Scientist: The target is a Rid family hydrolase from Providencia: MKKRWRGGIYEQTVQSLVNIEHVLREAGGDLSHVAVLRIYIKDGANSYEEQRDIAKALKEKFGDTPPASSWIIVTGLSLPEWLIEIEAHAVLD

The starting antibody Fv, numbered sequentially along each chain, is: VH: EVQLEQSGAELMKPGASVKISCKATGYTFTSYDIEWIKQRPGHSLEWIGEIDADDGDTYYNEKVKGKVTFTADASSNTAYMQLSSLTSEDSAVYYCARAYRNIDYWGQGTTLTVSS VL: DIELTQSPATLSVTPGDSVSLSCRASQSVEIYLHWYQQKSHESPRLLIKYISIRLSGIPSRFSGSGSGTDFTLSINSVETEDFGVYFCQQQYSDTLTFGGGTKLDIK

The two are predicted to dock like this:
Amino acid sequence: MKKRWRGGIYEQTVQSLVNIEHVLREAGGDLSHVAVLRIYIKDGANSYEEQRDIAKALKEKFGDTPPASSWIIVTGLSLPEWLIEIEAHAVLD
Amino acid sequence: EVQLEQSGAELMKPGASVKISCKATGYTFTSYDIEWIKQRPGHSLEWIGEIDADDGDTYYNEKVKGKVTFTADASSNTAYMQLSSLTSEDSAVYYCARAYRNIDYWGQGTTLTVSS
Amino acid sequence: DIELTQSPATLSVTPGDSVSLSCRASQSVEIYLHWYQQKSHESPRLLIKYISIRLSGIPSRFSGSGSGTDFTLSINSVETEDFGVYFCQQQYSDTLTFGGGTKLDIK
């Protein structure tokens, strides 16, 4: 089945973290500098399975102890196809 | 411990058919797809296609249409690839690999030699 | 099919050198870009998935970066066990494709 190759909340979480990592690298940092995450999840995309997928992606990018995070359910995001958005707050040297 | 154990090397004549097996252990067979990949000596990896181990649904690379058939037997945790009408171009190492979202574990490979 | 072009074809280095291997896609593959290592007489081993996610057990000297069409595998301080061939692979399209590989050789 082709759907596993694209577009689910795991993949969108990975994309968000890749984008954050890119921005941090341009500023001379990396993901280890992230102090807190705010995770915005579209209502209807927050099932138990989907929350596990988000957590899996976080563990893969941050390791065993991801930064503290708040998980917030919202009615919608800026684009209709987005299921998740992630805001990172980092402390650089 | 995830393992994909493939059947042994095959020496075949042109025009014959061959069936390569891939036995899975260490995980729930029906929760993952099986991918098949070809590697000719000195060439890159070529994706042949995939089978859903749960329902047997298949998807083949257009380039191998009519050459290849996949099957899966959930009772024995084994996937199969059959190659027909063999030519020397079919001489390669063939891999099975497990996939969920992405390919993660590979079998040891099966060498197929087709010579006249 | 999405074509992946890897460069250089061969990279000869001394252990301790740091290297970068390039993979360029013929169209955007978004995050769906993975890297494999294949040592002589072995099956491929997944190193990095989704551009930059290092698999468990892969040394931290390996890292991936890039976006869209241009991707890089970096190895900081190459060790003797790192010699072999490295492939990129995309799964953005329904037909998976692999790059032609970069052979990492001892100088």

Every structure and effect on binding here is computed, not measured.

The first trial pairs heavy Glu50→Leu with light Ile31→Gln. Glu50 forms a salt bridge with target Arg4, and Ile31 rests against target Glu11, Val14 and Gln15. Is predicted binding better, worse or equivalent?

Colleague: Far worse by prediction, so the starting design remains the parent. No reliable pose emerges. Losing either a charge pair or a hydrophobic contact could be responsible.

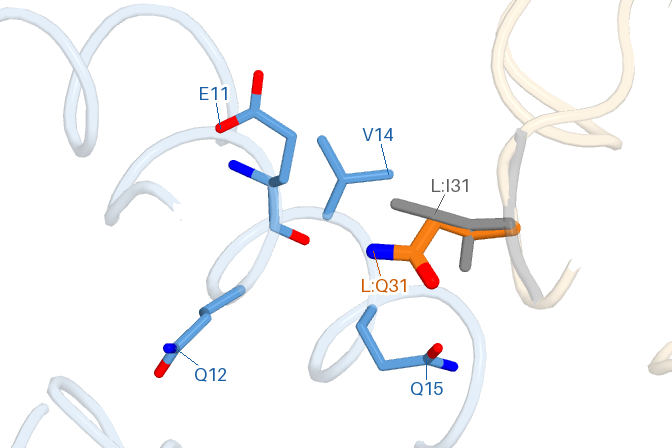
Light Ile31→Gln overlaid on the parent's pose, with the old side chain gray, the new one orange, and target Glu11, Val14 and Gln15 blue. These views use one predicted model apiece and draw its polar contacts as dashes; the text follows the consensus of the predictions, so the two can differ.

Scientist: Heavy Arg101 touches target Tyr10 and pairs with target Glu11 and Asp53, while light Gln91 has no stable contact. Could you tell me whether heavy Arg101→Asn with light Gln91→Ile improves computed affinity?

Colleague: No, predicted affinity drops sharply, and the parent stays. The antibody cannot be placed confidently, plausibly because asparagine cannot replace arginine's salt bridges, though Ile91 may contribute.

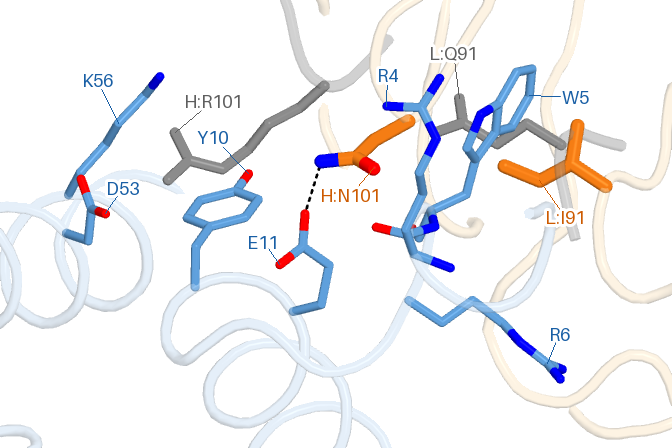
Heavy Arg101→Asn and light Gln91→Ile, with target Arg6, Tyr10, Glu11 and Asp53.

Scientist: Light Tyr50 lies against target Tyr10 and Val14. Is the target predicted to be bound less tightly after Tyr50→Lys?

Colleague: Yes, less tightly in the prediction, so tyrosine stays. Lysine reaches the same residues, but contacts with target Arg4, Arg6 and Gly7 are lost elsewhere. This helical patch probably suits a ring better than a flexible, charged chain.

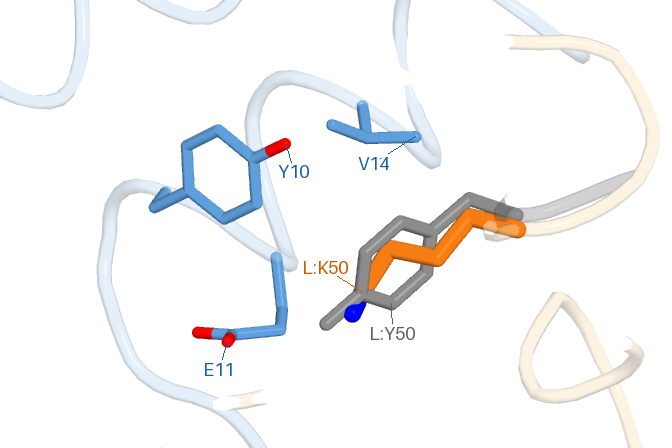
Light Tyr50→Lys, with target Tyr10, Glu11 and Val14.

Scientist: What are heavy Asp33→Asn, Tyr59→Arg and Arg101→Ser expected to do to binding? Asp33 grazes target Arg4, Tyr59 has no regular partner, and Arg101 holds its salt bridges.

Colleague: Likely diminish it, by the prediction, so none is kept. Asn33 meets target Lys3, Arg59 stays unengaged, and Ser101 only brushes target Tyr10 and Glu11. The missing salt bridges are my main suspect.

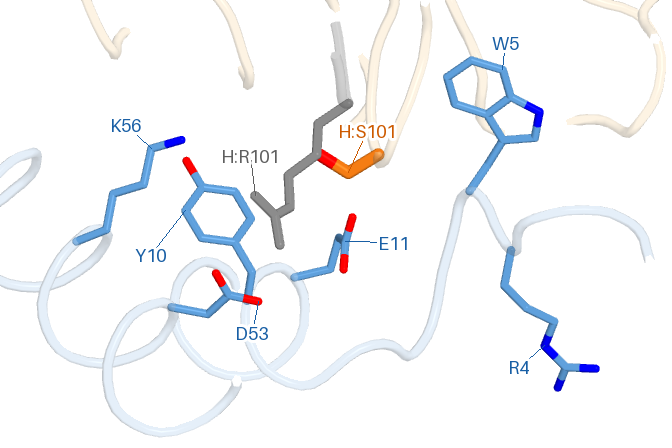
Heavy Arg101→Ser, with target Tyr10, Glu11 and Asp53.

Scientist: How's predicted binding affected when heavy Arg101→Ser comes with heavy Tyr59→Lys and light Ser93→Gly, both at positions without steady contacts?

Colleague: Negatively, as modelled, and the parent stands. Lys59 and Gly93 find no partner, and Ser101 skims the surface. New heavy-chain contacts with target Lys2 apparently cannot make up for the arginine, although its loss is never tested alone.

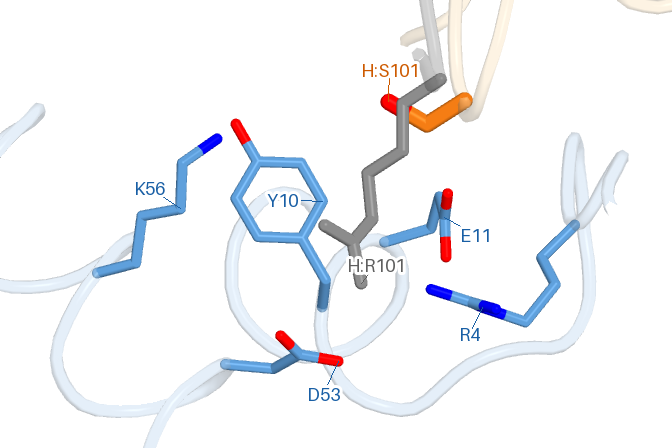
Heavy Arg101→Ser, with target Arg4, Tyr10, Glu11 and Asp53.

Scientist: Light Gln91→His changes a CDR-L3 residue with no lasting contact. Is it true that this variant is predicted to bind more poorly than the parent?

Colleague: No, it is predicted to bind more strongly and becomes the parent. His91 contacts target Met1 and makes a backbone hydrogen bond to target Arg6. Light Asp94 also engages both, and light Leu96 meets that methionine. The ring may help seat CDR-L3 on the target's loop, outweighing the salt bridges that heavy Glu35 and Glu50 lose with target Arg4.

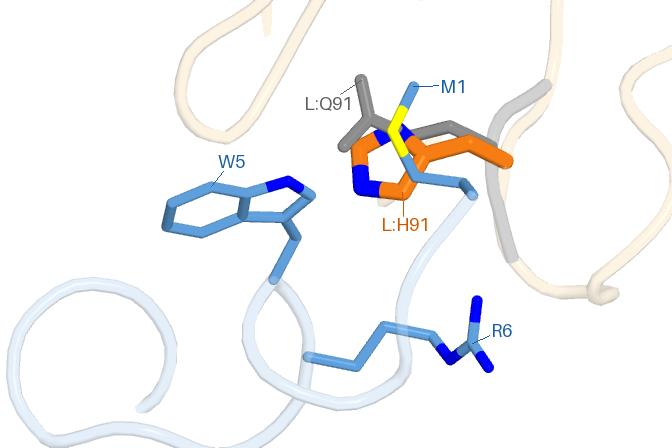
Light Gln91→His, with target Met1, Trp5 and Arg6.

Scientist: Evaluate heavy Glu35→Ile with light Tyr50→Trp and Ile53→Asp: better, worse or equivalent? Glu35 grazes target Met1, Tyr50 covers target Tyr10 and Val14, and Ile53 sits against target Val14, Glu60 and Lys61.

Colleague: Much worse in predicted binding, so all are dropped. With no dependable pose, the cause is uncertain. Aspartate would put a negative charge beside target Val14 and Glu60, and tryptophan may be too bulky.

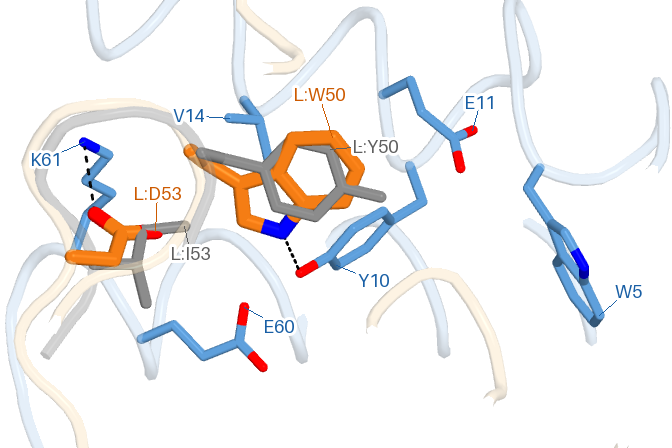
Light Tyr50→Trp and Ile53→Asp, with target Tyr10, Val14, Glu60 and Lys61.

Scientist: Does modelled affinity improve with heavy Glu50→Gln plus light Ile53→Gln and Tyr92→Leu? Glu50 now touches target Met1 and hydrogen-bonds to target Lys2's backbone. Ile53 covers the same patch, and Tyr92's backbone bonds to target Arg6.

Colleague: No, computed affinity falls steeply, and the parent is retained. Leu92 keeps the backbone bond, but Gln50 scarcely reaches target Lys3 and Gln53 holds only target Lys61. Lost hydrophobic packing and a looser hold on the loop may both matter.

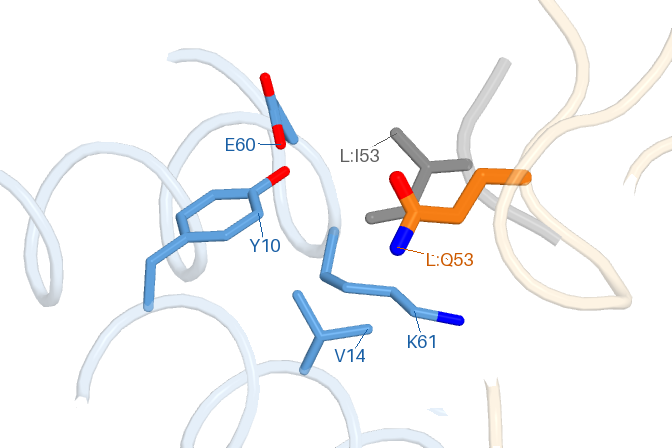
Light Ile53→Gln, with target Val14, Glu60 and Lys61.

Scientist: Light Ile31 still touches target Glu11, Val14 and Gln15. Is the target expected to be held less tightly after Ile31→Val?

Colleague: No, about equally tightly by prediction, so the parent is unchanged. Valine trades target Glu11 for Val18, and light His91 gains a hydrogen bond to target Trp5's backbone. Either branched hydrophobic residue seems to fit this helix.

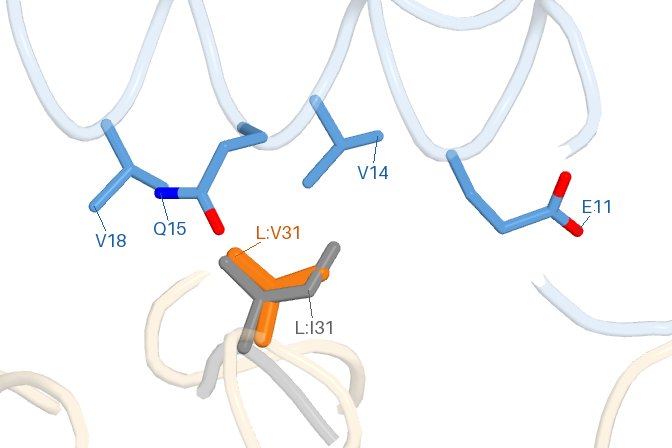
Light Ile31→Val, with target Glu11, Val14, Gln15 and Val18.

Scientist: Light Asp94 shares a backbone hydrogen bond with target Met1 and a salt bridge with target Arg6. Light Leu96 touches the same methionine. What are Asp94→Trp and Leu96→Tyr likely to do?

Colleague: They are expected to diminish binding greatly and are discarded. Trp94 leans on target Arg4, Tyr96 has no stable contact, and light His91 loses its bond to target Arg6. The larger rings probably unseat CDR-L3 while removing a useful charge.

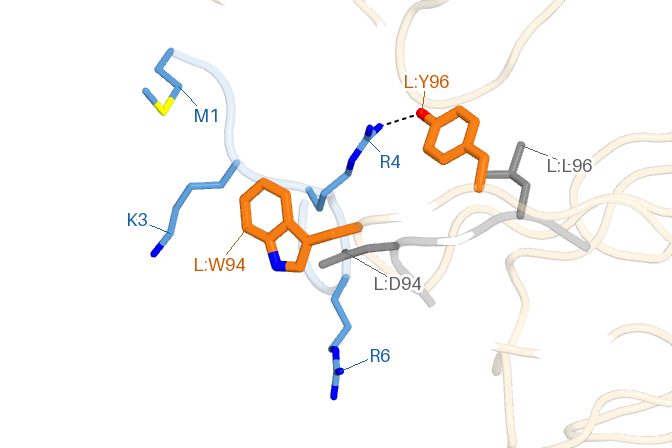
Light Asp94→Trp and Leu96→Tyr, with target Met1, Arg4 and Arg6.

Scientist: How's computed binding affected by light Ile31→Val, Ser52→Gly and Tyr92→His? Ile31 has its helix contacts, Ser52 hydrogen-bonds to target Lys61, and Tyr92's backbone bonds to target Arg6.

Colleague: Positively, in the prediction, making this the new parent. Val31 again reaches target Val18, and light His91 again bonds to target Trp5. Gly52 gives up serine's contact, while His92 preserves the backbone bond. Valine alone makes little difference, so the contacts don't explain the gain.

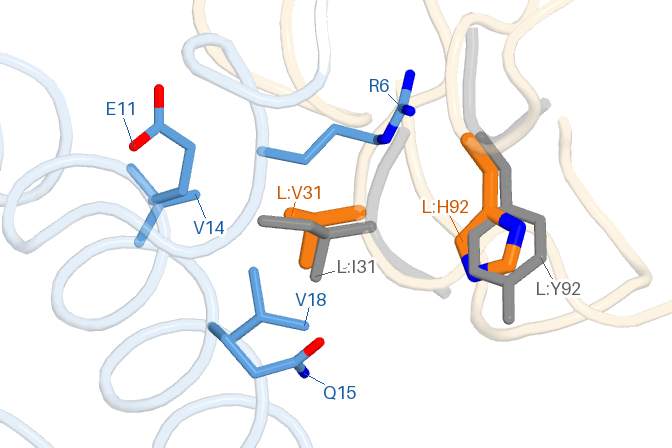
Light Ile31→Val and Tyr92→His, with target Arg6, Val14, Gln15 and Val18.

Scientist: Heavy Ala99 brushes target Met1. Light Tyr32 lies against target Arg6 and Glu11 and hydrogen-bonds to target Gly7's backbone. Would you say Ala99→Asp with Tyr32→Arg is expected to bind more poorly than the parent?

Colleague: No, modelled binding is stronger, and both carry forward. Asp99 forms a salt bridge with target Lys3, as now do heavy Asp33, Glu35 and Glu50, though contacts with target Lys2 and Trp5 are lost. Arg32 pairs with target Glu11 despite the like charge of target Arg6 nearby. Better charge matching probably helps, but neither substitution can take sole credit.

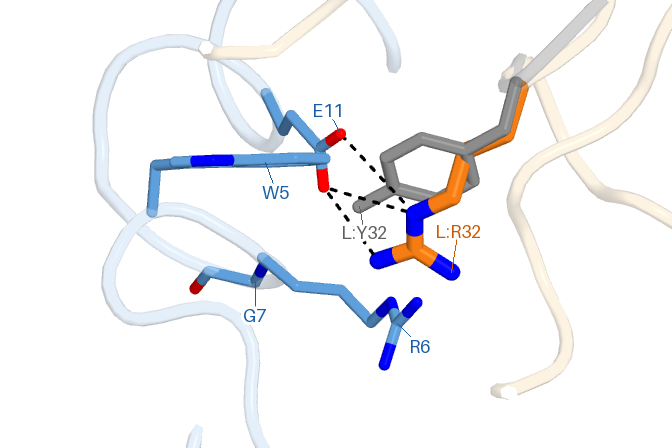
Light Tyr32→Arg, with target Arg6, Gly7 and Glu11.

Scientist: Evaluate heavy Tyr100→Gln with light Lys49→Glu. Tyr100 rests on target Trp5, and Lys49, in the framework, pairs with target Glu60 close to target Lys56. Better, worse or equivalent?

Colleague: A far worse binder by prediction, so neither is kept. Gln100 still engages target Trp5, and Glu49 bonds with target Tyr10 and Lys56. However, heavy Asp33 and Asp99 lose target Lys3, suggesting that the local gains come at a cost to the acidic cluster.

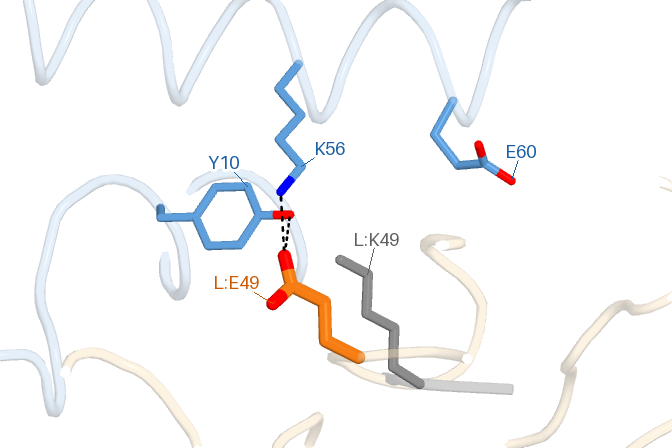
Light Lys49→Glu, with target Tyr10, Lys56 and Glu60.

Scientist: Could you tell me whether the light-chain reversions Val31→Ile, Arg32→Tyr and His91→Gln improve modelled affinity? Val31 touches target Val14, Gln15 and Val18, Arg32 pairs with target Glu11, and His91 now engages target Trp5, Arg6 and Glu11.

Colleague: No, predicted affinity drops, and the parent holds. Ile31 shifts back toward target Glu11, while Tyr32 and Gln91 both contact the target's loop. Neither retains a polar bond to that glutamate, which may explain the decline, even though heavy Arg101 pairs with it again.

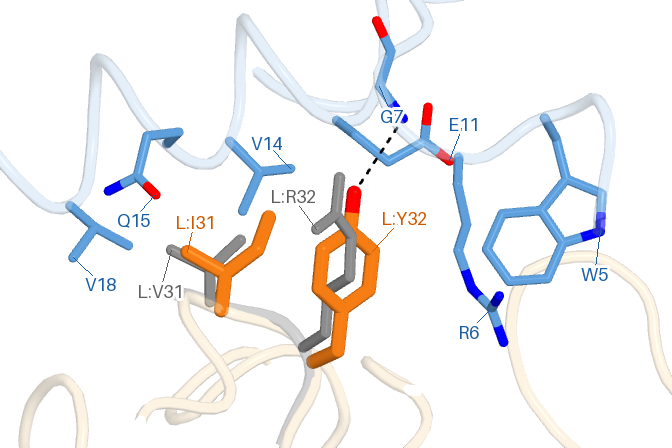
Light Arg32→Tyr and Val31→Ile, with target Arg6, Glu11, Val14 and Val18.

Scientist: Is the target predicted to be bound less tightly after heavy Asp55→Gln and light Arg32→Ser? Asp55 has no steady partner, and Arg32 lies along target Arg6 and Glu11.

Colleague: Yes, far less tightly as computed, so both are dropped. Gln55 remains unengaged, Ser32 hardly reaches target Glu11, and heavy Asp52 loses its salt bridge with target Arg4. Serine offers neither arginine's charge nor tyrosine's packing surface, making it the likelier cause.

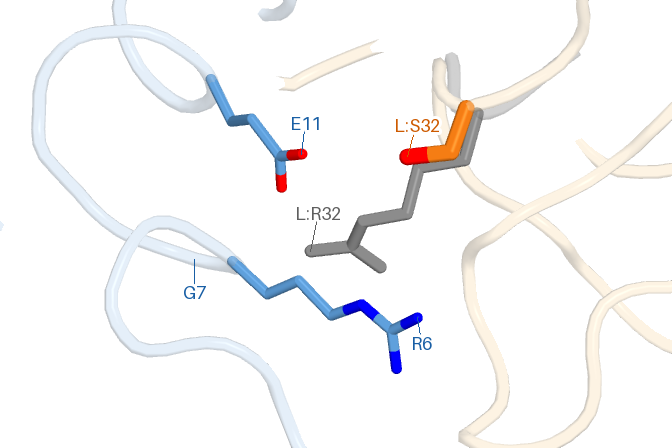
Light Arg32→Ser, with target Arg6, Gly7 and Glu11.

Scientist: Which design is best overall?

Colleague: The one carrying heavy Ala99→Asp and light Ile31→Val, Tyr32→Arg, Ser52→Gly, Gln91→His and Tyr92→His. It has a confidently modelled interface and is predicted to bind far better than the start: VH: EVQLEQSGAELMKPGASVKISCKATGYTFTSYDIEWIKQRPGHSLEWIGEIDADDGDTYYNEKVKGKVTFTADASSNTAYMQLSSLTSEDSAVYYCARDYRNIDYWGQGTTLTVSS VL: DIELTQSPATLSVTPGDSVSLSCRASQSVEVRLHWYQQKSHESPRLLIKYIGIRLSGIPSRFSGSGSGTDFTLSINSVETEDFGVYFCQQHHSDTLTFGGGTKLDIK

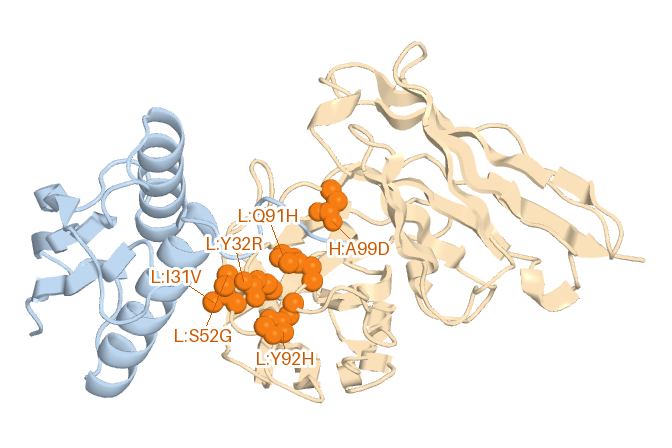
The final complex, with the target pale blue, the binder pale orange and side chains differing from the start as orange spheres.

Scientist: What does this target want from a binder?

Colleague: The predictions favor acidic residues facing its basic loop: heavy Asp33, Glu35, Glu50 and Asp99 around target Lys3, heavy Asp52 at target Arg4, and light Asp94 at target Arg6. Along the helices they favor positive partners: light Arg32 for target Glu11, heavy Arg101 for target Asp53, and light Lys49 for target Glu60.

They also favor rings, with light His91 and heavy Tyr100 against target Trp5 and light Tyr50 over target Tyr10 and Val14, plus branched hydrophobic residues at light 31 and 53.

They disfavor lysine at light 50. Judging only from combined substitutions, they also argue against short side chains at heavy 101 or light 32, polar ones at light 53, uncharged ones at heavy 50, reversed charge at light 49, and bulky aromatics at light 94 and 96.